# Editing a minibinder against a Sarcina receiver domain protein

The target is a cyclic-phosphate processing Receiver domain-containing protein from an unclassified Sarcina. The sequence used here may be just one domain of it.

Target sequence: MSLYIYIDDTRKPIFTDCIWAKDYEGAITAVENNAKDNHLIIDFDHDLGTEKTGYDLAKWLVANQYTGDFRVHSMYPVGHKNISDLLKQYGWREFY

The starting design, an 87-residue minibinder: SYDFIYDLFDELAKKHKIKEGADEIKNFLKDKVDYYIEFSKKRDGNGKLSKIFLKFIMQDVFNKFQEYDGIDDFLVDLYDKVAKRIQ

The target's site combines strand residues, including Tyr4, Tyr6, Ile41, Asp69 and Arg71, with a loop from Arg11 to Asp17 and a tail from Arg93 to Tyr96. The binder's helix 2 faces the tail, helix 3 crosses the strands and reaches the loop, and helix 4 lies against the loop.

All structures and changes in binding described here come from computation, not experiment. Each variant edits the binder and is compared with the baseline, the best design up to that point.

## Phe56Asn/Gln59Glu

Phe56Asn/Gln59Glu is predicted to weaken binding greatly. In the baseline's helix 3, Phe56 nestles among the target's Tyr4, Arg71 and Phe95, while Gln59 hydrogen-bonds to the target backbone at Lys12 and Ile14. The variant cannot be placed reliably. Asparagine offers little nonpolar surface and glutamate cannot donate hydrogen bonds, so either edit could be responsible.

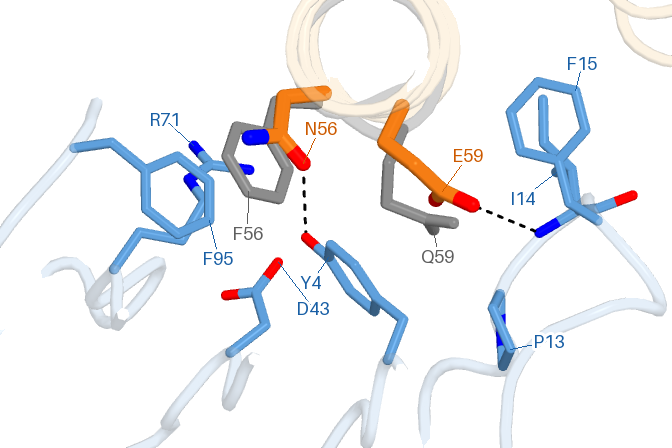
Phe56Asn/Gln59Glu near the target's Tyr4, Ile14, Arg71 and Phe95, with old side chains gray, new ones orange and target residues blue. Only one of the repeated predictions is pictured each time, with dashes for its possible hydrogen bonds; only those that persist from model to model count as bonds in the text.

## Phe56Tyr

With Phe56Tyr, the modelled interface deteriorates, and the binder's position becomes uncertain. The edit adds only a hydroxyl to the ring that sat against the target's Tyr4, Arg71 and Phe95, which suggests little tolerance for a polar group there.

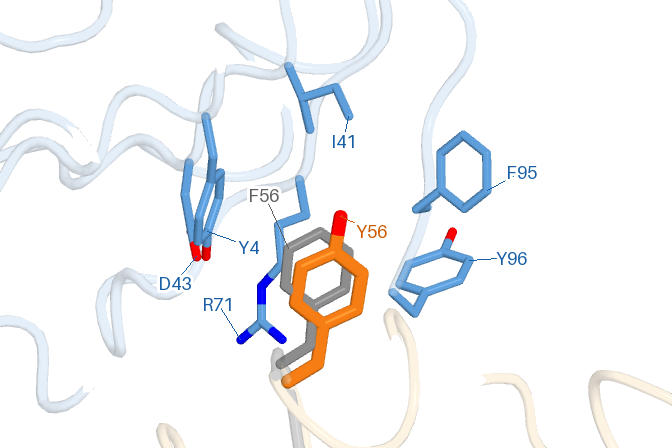
Phe56Tyr beside the target's Tyr4, Arg71 and Phe95.

## Asp60Asn/Leu75Phe

Asp60Asn/Leu75Phe is predicted to impair binding severely. Helix 3 gives up the charge that paired with the target's Arg71, and helix 4 gains bulk where leucine met the target's Ile14. No dependable model of the complex emerges, and the two effects cannot be separated.

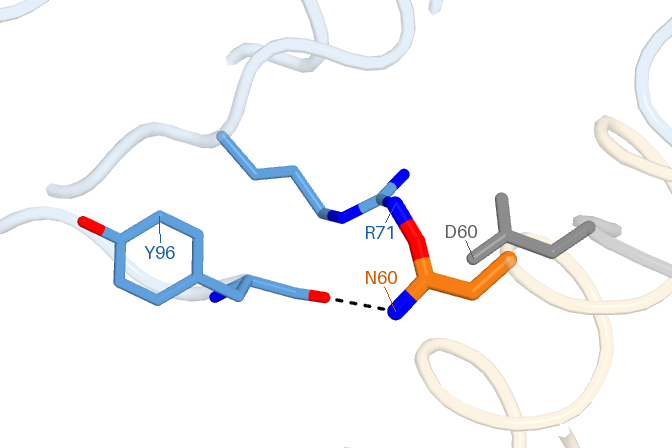
Asp60Asn with the target's Arg71 and Tyr96.

## Lys55Val

Lys55Val, in helix 3, is predicted to weaken binding. Lysine lay along the target's Phe15 and formed a salt bridge with its Asp17. Valine keeps the Phe15 contact and adds the target's Tyr4, but that apparently does not repay the lost charge pair.

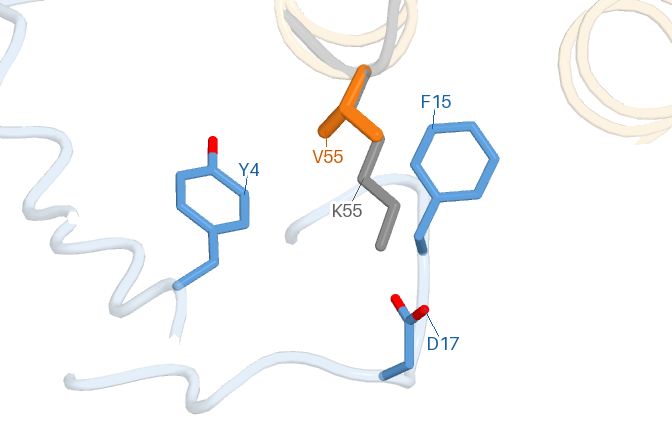
Lys55Val near the target's Tyr4, Phe15 and Asp17.

## Phe56Asp/Asp60Asn

The modelled interface deteriorates sharply with Phe56Asp/Asp60Asn, leaving no trustworthy arrangement of the two proteins. A carboxylate replaces the ring among the target's aromatic residues, and the acidic partner of the target's Arg71 at position 60 is neutralized. Both are plausible costs.

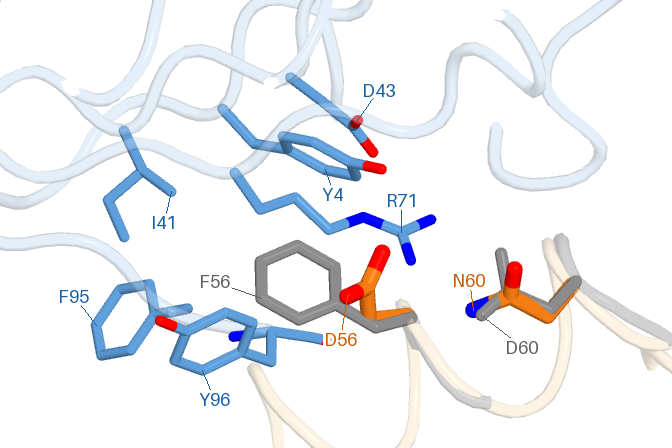
Phe56Asp/Asp60Asn, laid onto the earlier design's pose, near the target's Tyr4, Arg71 and Phe95.

## Phe62Tyr/Gln66Glu

Phe62Tyr/Gln66Glu is predicted to improve binding. In helix 3, tyrosine rests against the target's Lys12 and Ile14 just as phenylalanine did. In the following loop, glutamate only grazes the target's Arg11, as glutamine did. An acid may suit this basic neighbourhood, but the contacts do not explain the gain. Both edits enter the baseline.

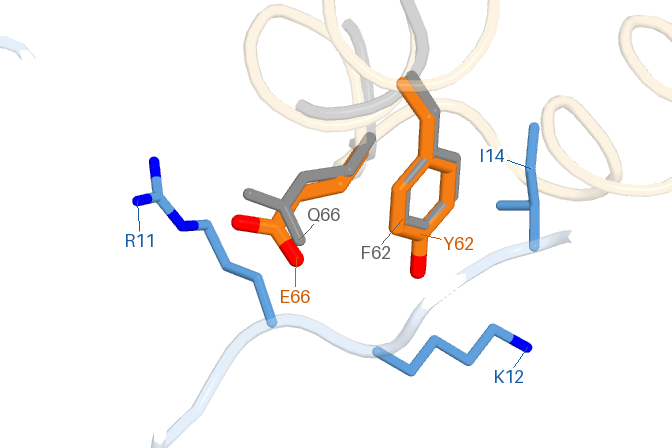
Phe62Tyr/Gln66Glu beside the target's Arg11, Lys12 and Ile14.

## Phe39Asn/Glu66Ala

Phe39Asn/Glu66Ala is predicted to strengthen binding. Phe39, in helix 2, lay against the target's Phe95 and Tyr96. Asparagine still meets both and adds a hydrogen bond to the Phe95 backbone, and the binder's Ile52 now reaches Phe95 too. Ala66 makes no lasting target contact. The new hydrogen bond is an appealing explanation, though neither edit is tested alone. Both are carried forward.

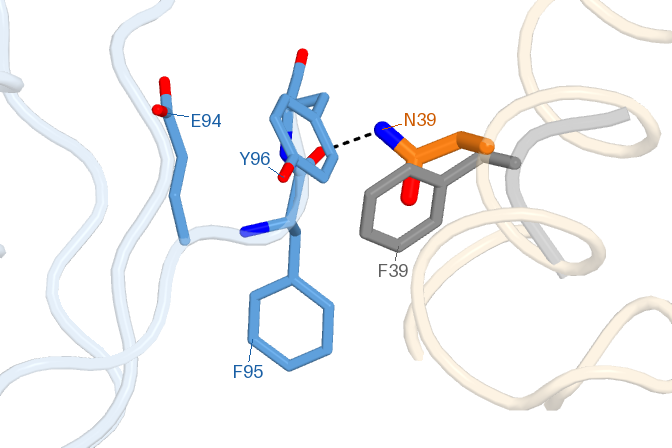
Phe39Asn beside the target's Glu94, Phe95 and Tyr96.

## Gln59Val/Val76Tyr

Under Gln59Val/Val76Tyr, the modelled interface deteriorates. Val59 touches the target's Tyr6, Phe15 and His73 but cannot reproduce glutamine's hydrogen bonds to the loop backbone. Tyr76, in helix 4, spreads from the target's Ile14 to Phe15 and Thr16. The binder's Tyr36 and Arg43 also lose hydrogen bonds, and the polar losses seem to outweigh the new contacts.

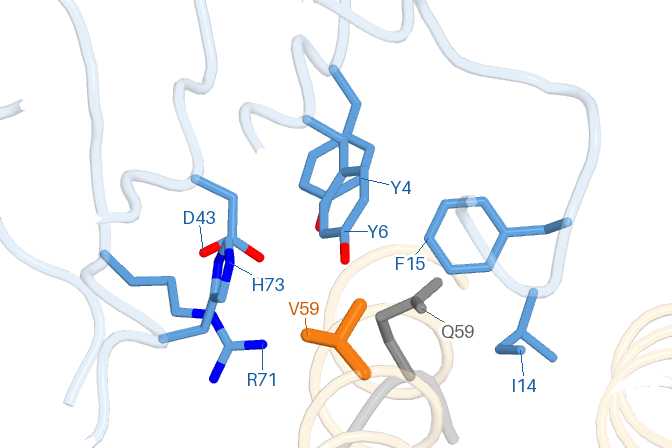
Gln59Val among the target's Tyr6, Ile14, Phe15 and His73.

## Phe56Met

Phe56Met leaves predicted binding about the same. Methionine meets the target's Tyr4, Arg71 and Phe95, as the ring did, and a backbone hydrogen bond with Arg71 appears. Given the earlier polar replacements, this position seems to need hydrophobic bulk more than aromaticity. The baseline keeps Phe56.

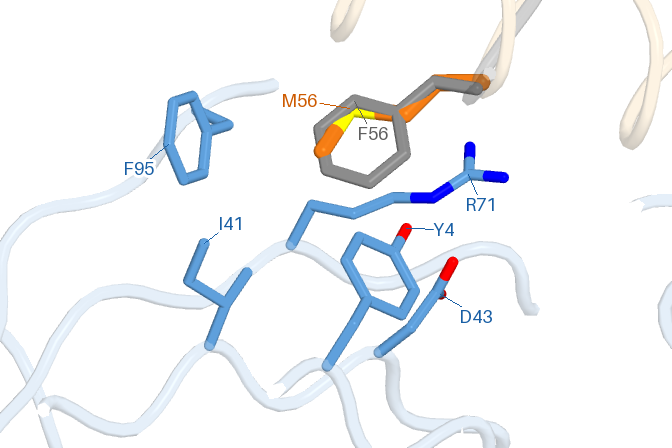
Phe56Met among the target's Tyr4, Arg71 and Phe95.

## Phe53Trp/Leu75Val

Phe53Trp/Leu75Val is predicted to impair binding. Position 53, in helix 3, still contacts the target's Phe95, and position 75 its Ile14. However, the binder's Met58, Asn63 and Asp72 lose packing against the target loop. Enlarging one side chain while shrinking another may shift how the helices sit.

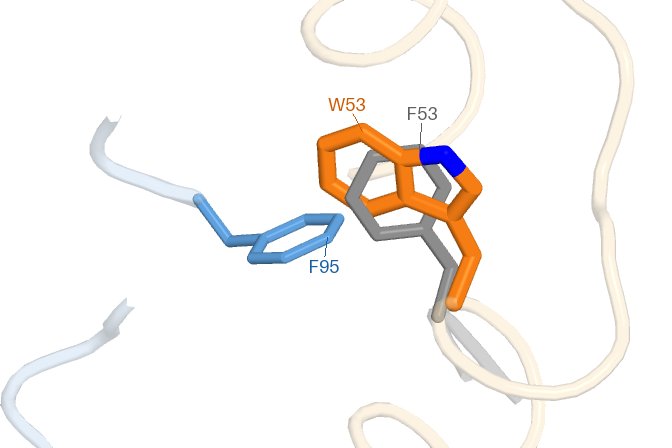
Phe53Trp against the target's Phe95.

## Phe53Met

The modelled interface improves with Phe53Met. Both old and new side chains lean on the target's Phe95, so the contacts alone give no reason. Flexible methionine may fit that ring more comfortably than a rigid aromatic does. Met53 joins the baseline.

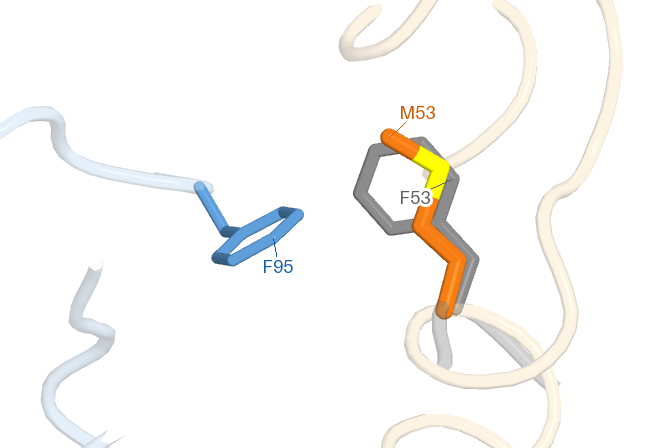
Phe53Met against the target's Phe95.

## Asp72Tyr/Leu75Asn

Asp72Tyr/Leu75Asn, both in helix 4, is predicted to weaken binding. Tyr72 touches the target's Lys12 but cannot keep aspartate's salt bridge with it, and Asn75 puts a polar amide against the target's Ile14. The binder's Met58 and Val76 lose their loop contacts too, suggesting a looser hold on this hydrophobic patch.

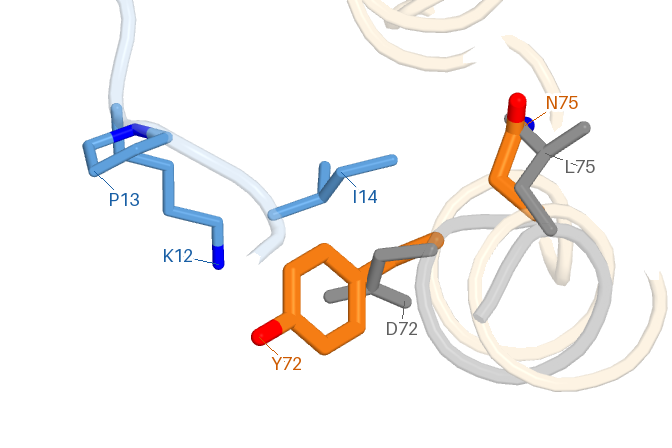
Asp72Tyr/Leu75Asn near the target's Lys12, Pro13 and Ile14.

## Gln59Arg

Gln59Arg is predicted to weaken binding drastically. Arginine keeps the hydrogen bond to the target's Lys12 backbone and adds one to Tyr6, but loses the Ile14 backbone bond and the Pro13 contact. It also brings positive charge near the target's Arg11, while the binder's Asn63 loses its own bond to Tyr6. A compact, neutral amide seems to suit this spot better.

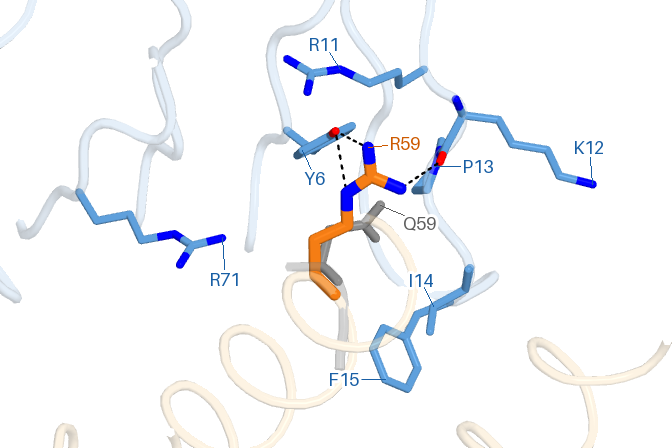
Gln59Arg near the target's Tyr6, Arg11, Lys12 and Ile14.

## Arg43Leu

With Arg43Leu, in helix 2, the modelled interface deteriorates. Arginine formed a salt bridge with the target's Asp69 and a backbone hydrogen bond with its Arg93. Leucine loses both, although it lies against the target's Arg93, Phe95 and Tyr96. Those polar links appear to be worth more than relieving the repulsion between the two arginines.

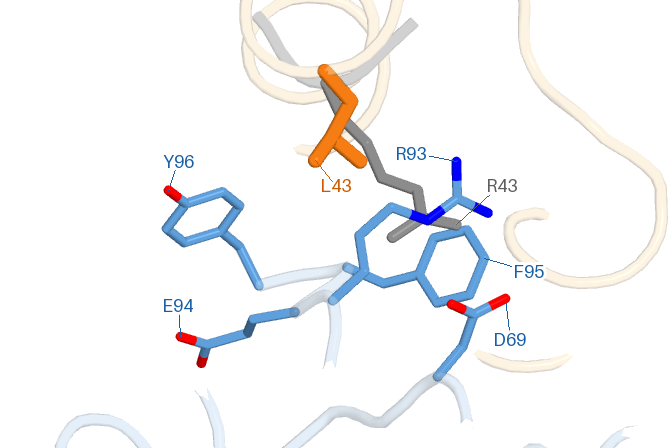
Arg43Leu near the target's Asp69, Arg93, Phe95 and Tyr96.

## Asp44Tyr/Asn46His

Asp44Tyr/Asn46His is predicted to impair binding. Asp44, in helix 2, paired with the target's Arg93, whereas tyrosine finds no stable partner. Loop position 46 has no consistent target contact before or after. The binder's Arg43 also loses its bridge to the target's Asp69, so the neighbouring charge pairs may support each other.

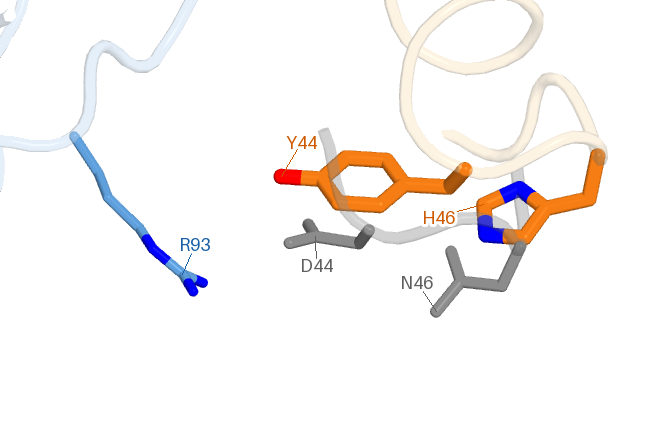
Asp44Tyr/Asn46His with the target's Arg93.

## Arg43Leu/Asn63Ser

Arg43Leu/Asn63Ser is also predicted to weaken binding. Leu43 again forfeits the bridge to the target's Asp69. In helix 3, Asn63 hydrogen-bonded to the target's Tyr6 and rested against its Arg11, but the shorter serine scarcely reaches either. Since Arg43Leu is unfavorable alone, serine's share is unclear.

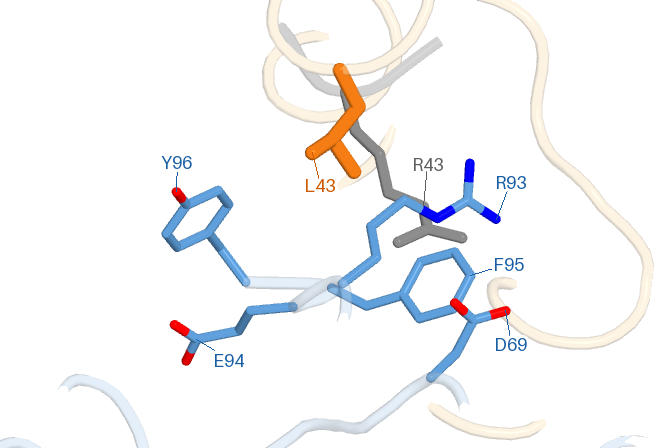
Arg43Leu near the target's Asp69, Phe95 and Tyr96.

## Arg43Lys

The modelled interface deteriorates with Arg43Lys. Lysine contacts only the target's Tyr96, making no bridge to Asp69, and the binder's Asp44 lets go of the target's Arg93. Positive charge alone seems insufficient here; arginine's reach and broad guanidinium group probably matter.

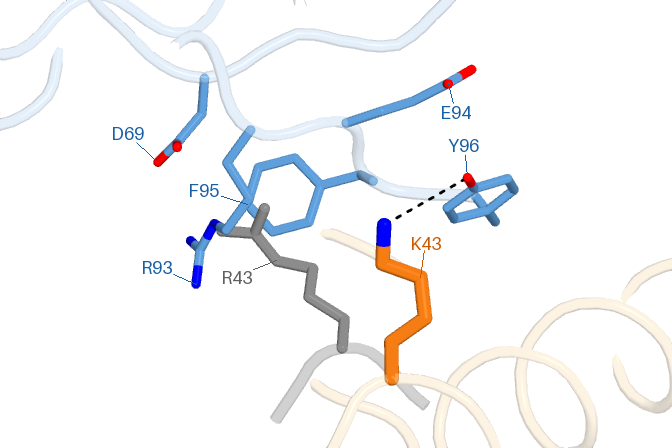
Arg43Lys near the target's Asp69, Arg93 and Tyr96.

## Tyr35Phe

Tyr35Phe, in helix 2, makes essentially no difference to predicted binding. The ring stays against the target's Tyr96 while the hydrogen bond to that residue's backbone disappears, suggesting the bond contributes little. The baseline retains Tyr35.

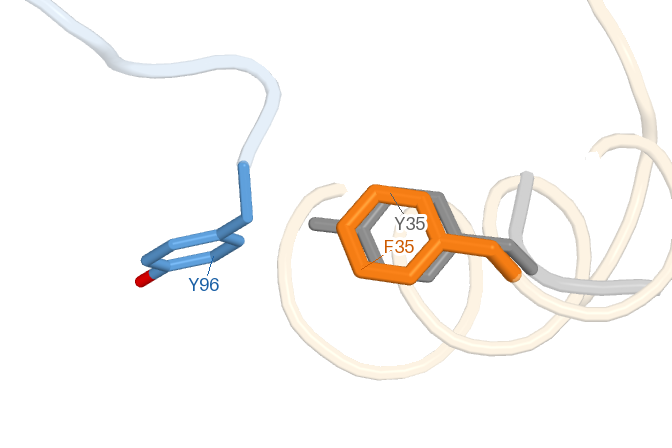
Tyr35Phe beside the target's Tyr96.

## Arg43Trp/Val76Trp

Arg43Trp/Val76Trp is predicted to impair binding heavily. Trp43 covers the target's Asp69 and Arg93 through Phe95 but cannot form a salt bridge, and the pairing of the binder's Asp44 with Arg93 goes too. Trp76 keeps the target's Phe15 but trades packing against Ile14 for a hydrogen bond to its backbone. Extra bulk seems a poor substitute for the lost charge pairs, though either edit could contribute.

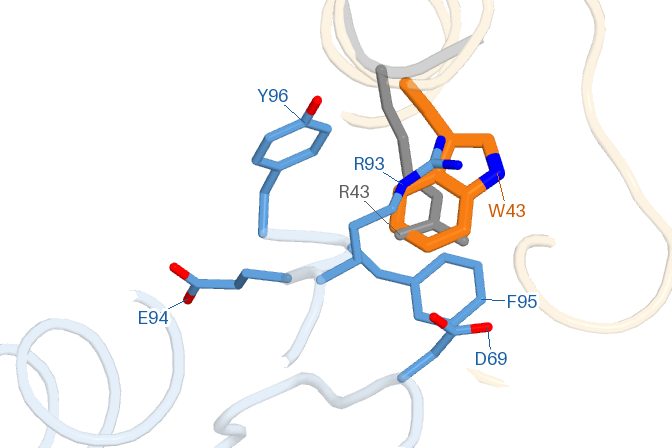
Arg43Trp near the target's Asp69, Arg93, Glu94 and Phe95.

## What this target wants from a binder

The best design is the baseline reached with Phe53Met. It differs from the start by Phe39Asn/Phe53Met/Phe62Tyr/Gln66Ala, has a confidently modelled interface, and is predicted to bind far more strongly.

Final sequence: SYDFIYDLFDELAKKHKIKEGADEIKNFLKDKVDYYIENSKKRDGNGKLSKIMLKFIMQDVYNKFAEYDGIDDFLVDLYDKVAKRIQ

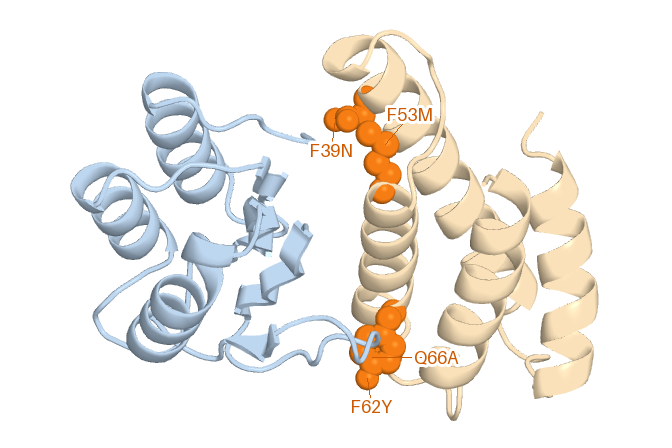
The whole final complex, with the target pale blue, the binder pale orange and side chains that differ from the start as orange spheres.

At the centre, the predictions favor phenylalanine or methionine at binder position 56, against the target's Tyr4, Arg71 and Phe95, and methionine at 53 beside Phe95. Along the target loop, they favor keeping Gln59 to hydrogen-bond with the backbone, and Leu75 and Val76 over Ile14. The binder's Asn39 and Tyr62 belong to improved variants, though each arrived with a second edit, and either tyrosine or phenylalanine serves at 35.

Around that packing, the predictions favor matched charges, most clearly the binder's Arg43 with the target's Asp69 and its Lys55 with Asp17. Paired edits also point, less firmly, to keeping the binder's Asp44, Asp60 and Asp72 opposite the target's Arg93, Arg71 and Lys12, respectively. The changes to avoid are polar groups at 56, arginine at 59, and trading a salt bridge for more hydrophobic contact.